The target was a bacterial EthD domain-containing protein, and the binder was a 123-residue nanobody.

Target sequence: MIRVTILYPNEQGAWFDLGYYLDSHIPLALDRLGSAVKGVWVDHGIGAGSQGPRPPFFAMCHFLADSSEAYEKALDPHREELAQDIGNYTNVKPLIQFSEVRLSR

Starting nanobody: QVQLVESGGGLAKPGGSLRLSCVATGTISSNNIKGWYRQAPGKDRELVAEITSSRSTHYADSVKGRFTISRDDAKNAVYLQMSDLKSEDTAVYYCNIKTWGREGYELVMYDYWGQGTRVTVSS

In silico complex, binder last:
Amino acid sequence: MIRVTILYPNEQGAWFDLGYYLDSHIPLALDRLGSAVKGVWVDHGIGAGSQGPRPPFFAMCHFLADSSEAYEKALDPHREELAQDIGNYTNVKPLIQFSEVRLSR
Amino acid sequence: QVQLVESGGGLAKPGGSLRLSCVATGTISSNNIKGWYRQAPGKDRELVAEITSSRSTHYADSVKGRFTISRDDAKNAVYLQMSDLKSEDTAVYYCNIKTWGREGYELVMYDYWGQGTRVTVSS
């Protein structure tokens, strides 16, 4: 199984509307991706622990999928719609990483 | 091609007011962020205010309560009402529009910038 991680960097001048993200964007994404998404986690950055109060990322979203191919296939018809919605909740470019799940408990 | 034309800059006294306007021409996706950035002499360009297509607003801490951003989508315009002006507000103010799109499979953020309008606040 793989995880798709979408990271929103906490850059100078950046902002992130968590309310819109949770109430509008994530529901839209889950509706469009359908059964290709086997799990979802959304994290709100609260700090860097003992390294300081400023989180490197405003937020993270993790999708669980069977494979990158299954995820990308489900995403393909919706890429433009989901990209267009980004401007409703942030002024930063998200970072995206595909990762293999090697341990889960 | 997208072109942005700012107007409304000029000279103001401390405590005074100015209204900046920016009109865009060309084709822009309806889902965009319109905003104002500023650059003071010897400093980096900084965010002043942004407004989304859903009218959500975001301000720099230094201007909260004094500046108000608004947009008029029928005119393809964005406005900055500046009140209670201070000498530290002296800068060139730039209109900005951000849109999202793709180049192939890659997610791209497009930034469009105006040429700037100068605001000078002096006693």

The site combined a helical surface, including target R79, A83, Q84, I86 and G87, with loops around W15 and N91 to P94. The nanobody's CDR1 and CDR2 converged on W15, with CDR1 also reaching Q84, while CDR3 lay across the helical surface and toward P94. Numbering is sequential along each chain, not an antibody scheme.

Every structure and binding effect here came from computation, not measurement. Each candidate was built on and compared with the baseline, the best design up to that point.

## Candidate 1: L107→R

The CDR3 substitution L107→R made the modelled interaction much weaker. Leucine had rested against target A83, I86 and P94, with a backbone hydrogen bond to K93. Arginine gave no reliable pose, probably because a long, charged side chain suited this nonpolar patch poorly.

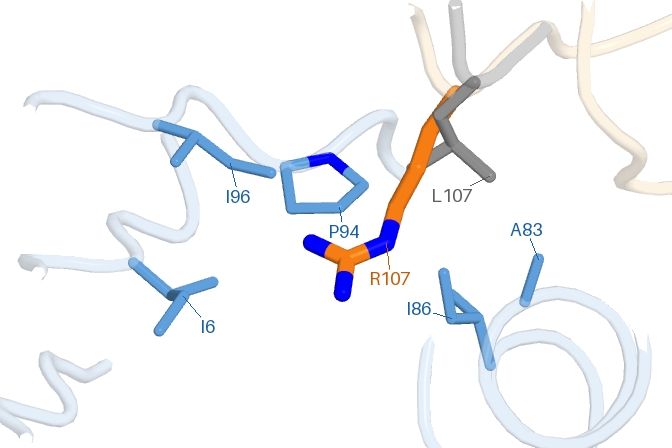
L107→R near target A83, I86 and P94, with the old side chain gray, the new one orange and target residues blue. Each close-up shows one of several predicted models, with close polar atoms joined by dashes; a bond that most other predictions lack is treated as absent in the text.

## Candidate 2: H58→V

With H58→V in CDR2, the nanobody was expected to be a much weaker binder. Histidine and valine both touched target W15, so the contacts alone did not explain the loss.

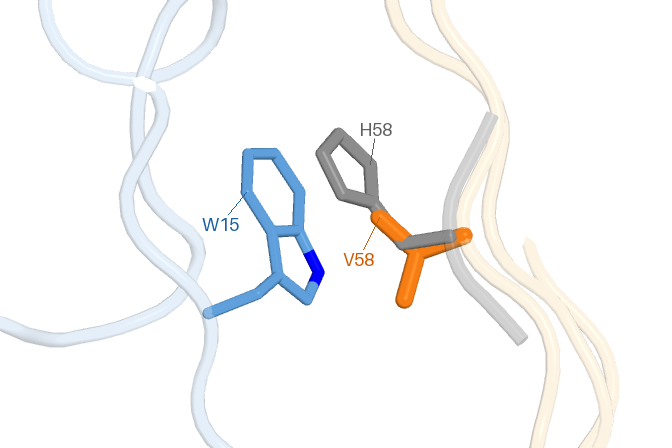
H58→V beside target W15.

## Candidate 3: S29→P

S29→P in CDR1 left the modelled interaction essentially unchanged, and was not kept. Proline gave up serine's hydrogen bond to target Q84 and only grazed that residue, while binder T52 gained contact with target N88. The bond appeared dispensable.

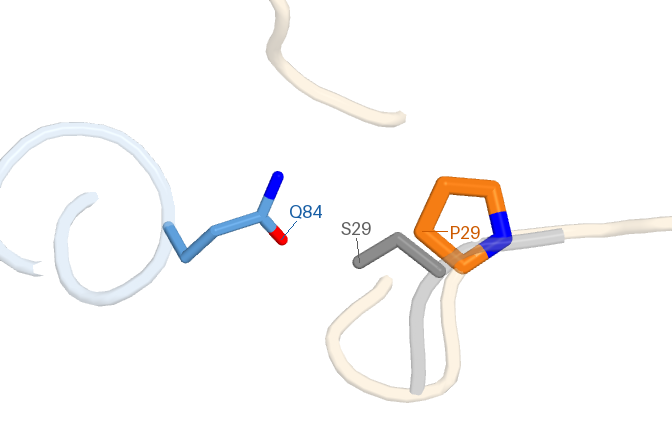
S29→P beside target Q84.

## Candidate 4: S56→L and Y105→Q

Pairing S56→L in CDR2 with Y105→Q in CDR3 weakened the predicted interaction sharply. Leucine pressed against target D17, which serine had hardly reached, and glutamine stayed against target R79 as tyrosine had. A nonpolar group beside a carboxylate could have been costly, as could the lost ring, but the effects were not separated.

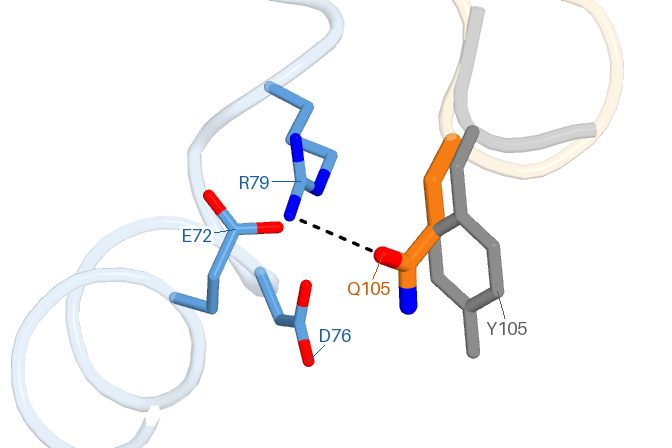
Y105→Q with target E72, D76 and R79.

## Candidate 5: N31→L and W100→Y

N31→L in CDR1 together with W100→Y in CDR3 gave a weaker predicted binder. Position 31 still touched target Q84. Tyrosine kept tryptophan's contacts with target I86 and G87, reached V92, and exchanged a backbone hydrogen bond to Q84 for bonds to the T90 and V92 backbone.

Binder R102 also gained a backbone bond to target E80, while S29 lost its bond to Q84. The new hydrogen bonds did not secure an improvement, and neither substitution could be blamed individually.

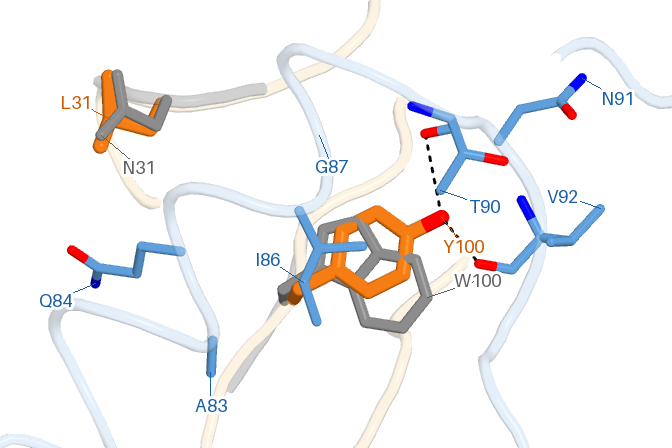
W100→Y and N31→L with target Q84, I86, G87, T90 and V92.

## Candidate 6: W100→F

The modelled interaction got stronger with W100→F in CDR3. Phenylalanine retained target I86 and G87 and added N91, V92 and K93, although the bonds from binder positions 100 and 29 to target Q84 disappeared. The smaller, nonpolar ring probably fitted better between helix and loop. This became the baseline.

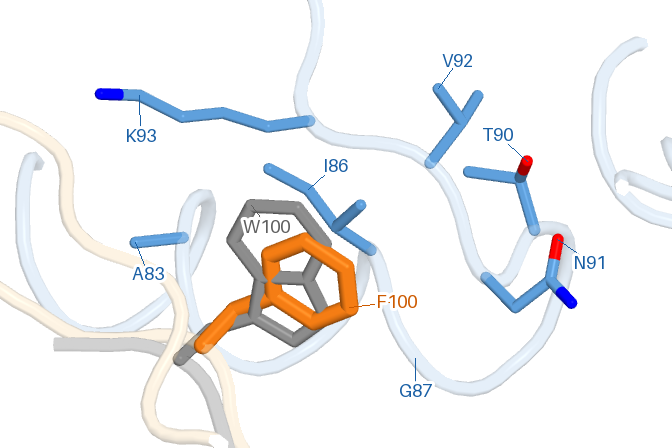
W100→F among target I86, G87, N91, V92 and K93.

## Candidate 7: I33→H

I33→H in CDR1 produced a far weaker predicted binder. Isoleucine had nestled against target W15, G87 and N91, whereas the histidine variant could not be placed with confidence. A polar ring may have been the wrong shape and chemistry for that space.

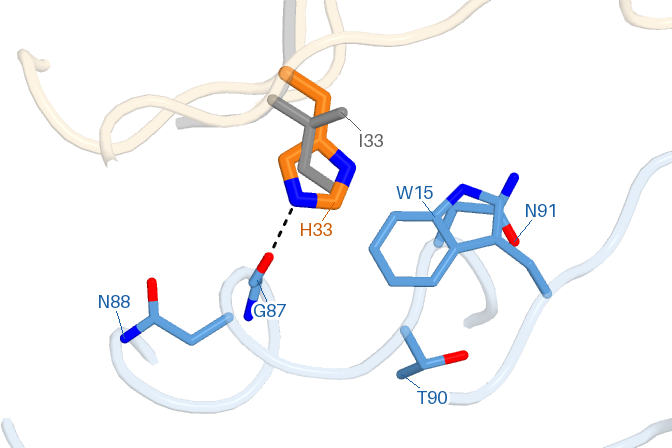
I33→H near target W15, G87 and N91.

## Candidate 8: S53→E

After S53→E in CDR2, predicted binding was about the same, and the baseline stood. Serine had only brushed target N88, and glutamate found no lasting partner. Binder N31 gained contact with target Q84 and N88, including a hydrogen bond to N88, without evident benefit.

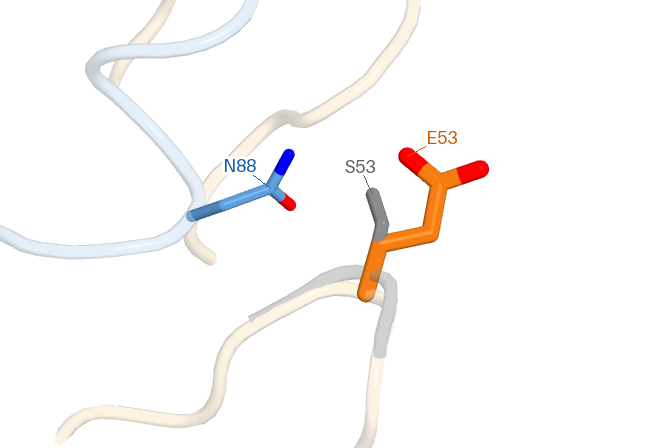
S53→E near target N88.

## Candidate 9: L107→N

The CDR3 substitution L107→N weakened the modelled interaction. Asparagine preserved the backbone hydrogen bond to target K93 but lost leucine's contacts with A83, I86 and P94. Together with the arginine result, this suggested that the nonpolar side chain mattered beyond the backbone bond.

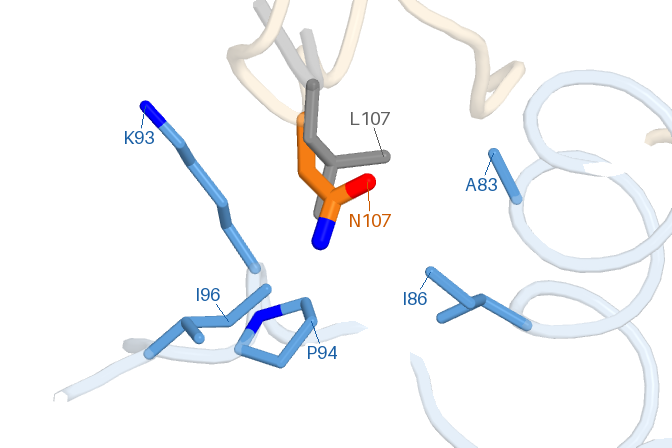
L107→N with target A83, I86, K93 and P94.

## Candidate 10: F100→Q

A much weaker binder was predicted for F100→Q in CDR3. Phenylalanine had bridged target I86 and G87 to the N91–K93 loop, and with glutamine no dependable pose emerged. A flexible amide was presumably a poor replacement for the ring's broad nonpolar face.

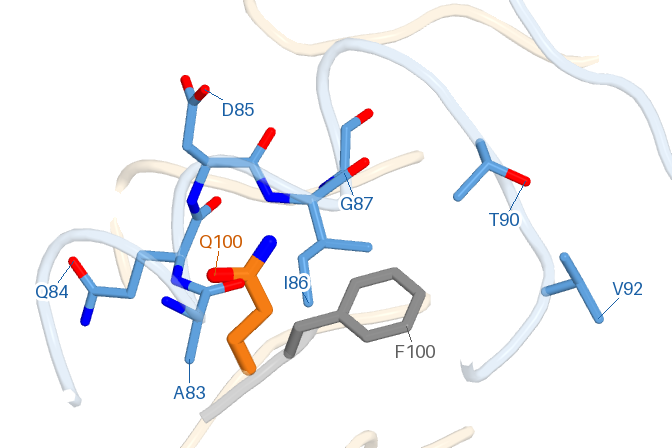
F100→Q, overlaid on the earlier design's pose, near target I86, G87 and V92.

## Candidate 11: T52→N and M109→Y

Combining T52→N in CDR2 with M109→Y in CDR3 made the modelled interaction far weaker. Position 52 traded its contact with target W15 for a hydrogen bond to the G87 backbone. Tyrosine bonded to the target N91 backbone and leaned on K93, both of which methionine had merely skimmed, while binder F100 lost N91. The new bonds may not have repaid the disturbed packing, though the responsible substitution remained unknown.

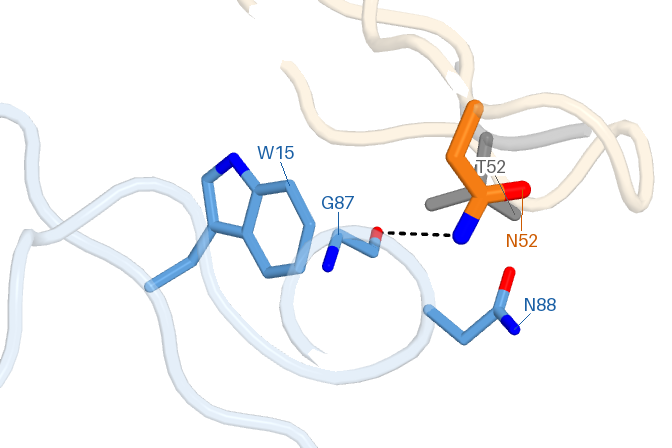
T52→N with target W15, G87 and N88.

## Candidate 12: N31→K

N31→K in CDR1 made no appreciable difference to predicted binding and was set aside. Asparagine had hydrogen bonded to the target Q84 backbone, while lysine simply lay against that residue. Again, a particular bond to Q84 seemed optional.

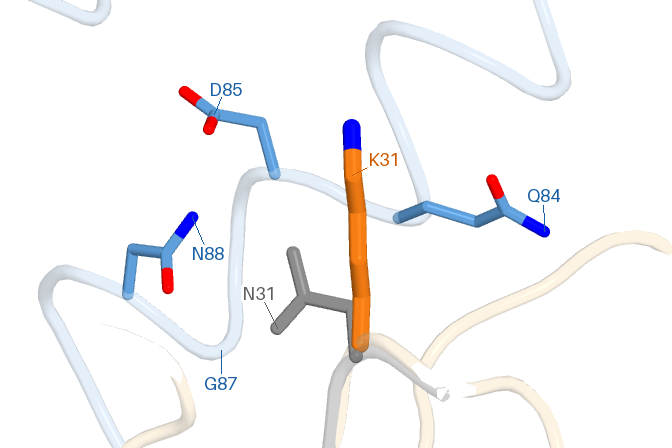
N31→K near target Q84 and N88.

## Candidate 13: F100→I

With F100→I in CDR3, the modelled interaction became much weaker. Isoleucine held only target I86, losing G87, N91, V92 and K93, although binder M109 picked up V92. Hydrophobicity alone appeared insufficient: the branched side chain lacked the ring's reach and flat shape.

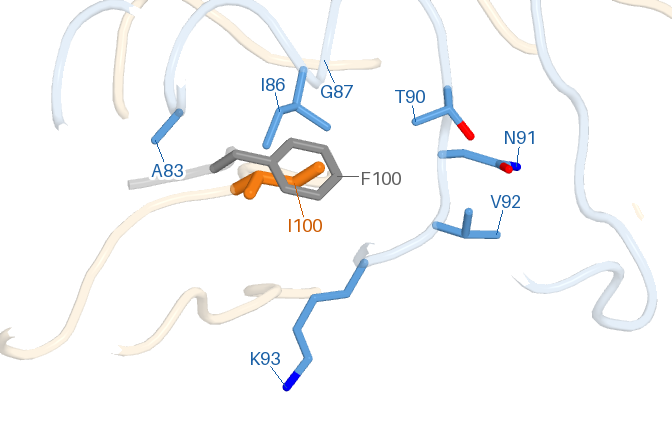
F100→I among target I86, G87, N91, V92 and K93.

## Candidate 14: R102→Y

R102→Y in CDR3 was expected to give a stronger binder. Arginine had placed its positive charge close to target R79. Tyrosine kept the R79 contact and the backbone hydrogen bond to E80, and also met A83. Relief of repulsion and extra packing were both plausible reasons. The substitution joined F100 in the baseline.

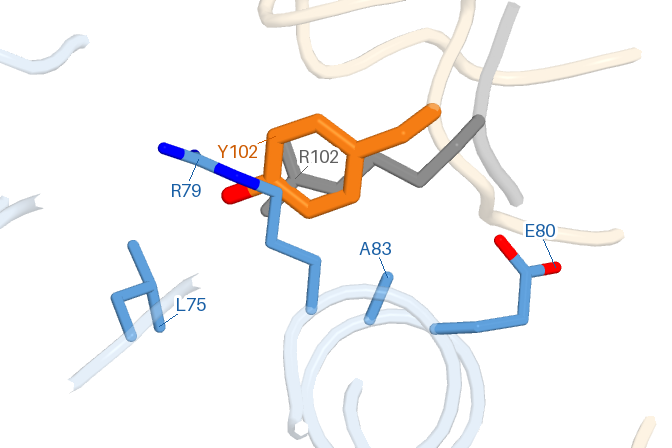
R102→Y with target R79, E80 and A83.

## Candidate 15: G101→F

Predicted binding held steady with G101→F in CDR3, so glycine stayed. Like glycine, phenylalanine scarcely reached target E80 and A83, suggesting that its bulk lay outside the interface. New contacts from binder K98 to target N91, and from M109 to V92 and K93, brought no clear gain.

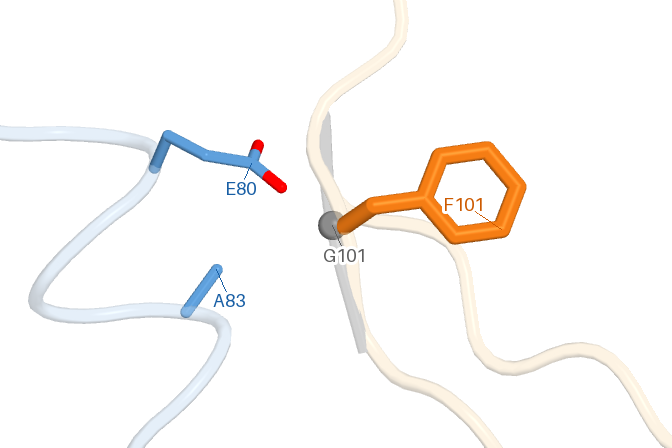
G101→F near target E80 and A83.

## Candidate 16: S54→I and Y105→R

S54→I in CDR2 with Y105→R in CDR3 strengthened the modelled interaction. Serine had been at the fringe of target N88, whereas isoleucine settled against both N88 and Y20. Arginine kept tyrosine's contact with target R79, added E72, and formed salt bridges with E69 and D76. Contact with target A83 passed from binder L107 to F100.

Arginine again sat near R79, but here acidic partners may have outweighed the repulsion. Both substitutions entered the baseline, with their individual contributions unresolved.

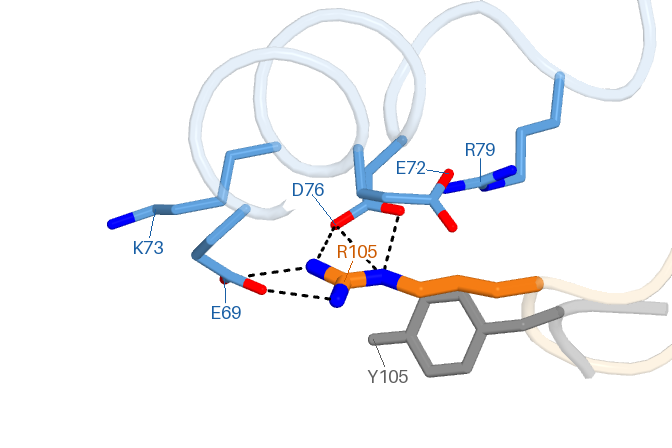
Y105→R with target E69, E72, D76 and R79.

## Candidate 17: G104→H

G104→H in CDR3 left the nanobody an equally strong predicted binder, and was not adopted. Both residues made only glancing contact with target R79, so histidine apparently had little to engage.

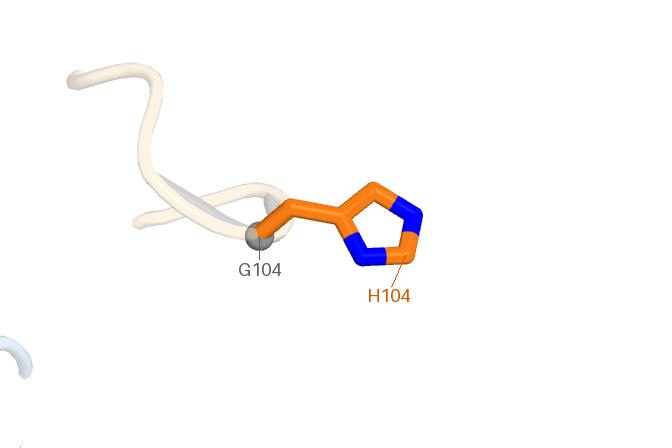
G104→H, with no target residue close enough to be drawn.

## Candidate 18: H58→N and G101→K

The modelled interaction hardly moved with H58→N in CDR2 and G101→K in CDR3, and neither was retained. Asparagine maintained contact with target W15, lysine remained marginal to E80 and A83, and binder F100 lost A83. Histidine therefore seemed replaceable, at least in this pairing. Valine's earlier cost might have reflected its branching or lack of polarity.

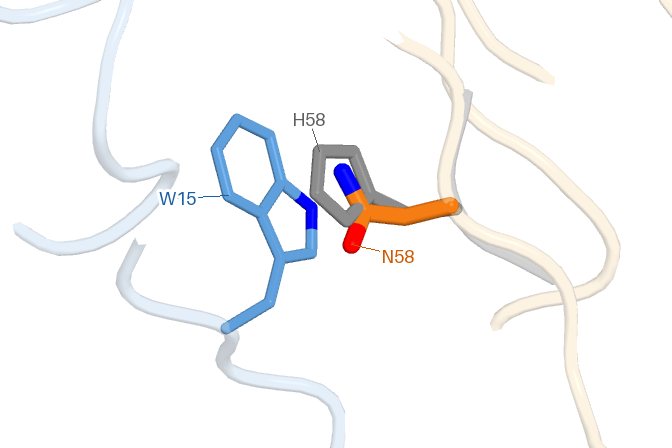
H58→N beside target W15.

## The resulting design

The best design was candidate 16, carrying S54→I, W100→F, R102→Y and Y105→R. It was expected to be a much stronger binder than the starting nanobody, and its interface was modelled with confidence.

Final nanobody: QVQLVESGGGLAKPGGSLRLSCVATGTISSNNIKGWYRQAPGKDRELVAEITSIRSTHYADSVKGRFTISRDDAKNAVYLQMSDLKSEDTAVYYCNIKTFGYEGRELVMYDYWGQGTRVTVSS

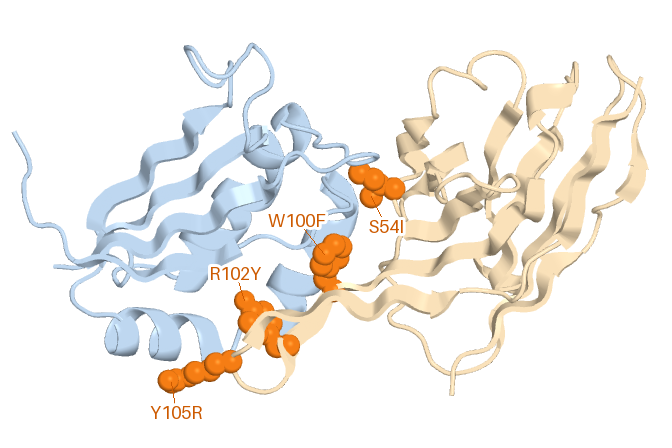
The final complex, with the target pale blue, the binder pale orange and side chains differing from the start as orange spheres.

## What the target wanted

The predictions favored a nonpolar core: binder F100 between target I86, G87 and the N91–V92 loop, L107 against I86, P94 and I96, and I33 against W15, G87 and N91. Polar or charged replacements at these positions were disfavored, as was isoleucine at 100. Around target W15, the design retained T52, H58 and the untested E50, which hydrogen bonded to W15 and N91. Valine at 58 was one to avoid.

Beside target R79, the models preferred tyrosine to arginine at binder position 102. They also favored the pairing of R105, reaching acidic E69 and D76, with I54 against Y20 and N88. Binder positions 29, 31, 53, 101 and 104 each tolerated a substitution without predicted gain, and added hydrogen bonds were no dependable route to stronger modelled binding.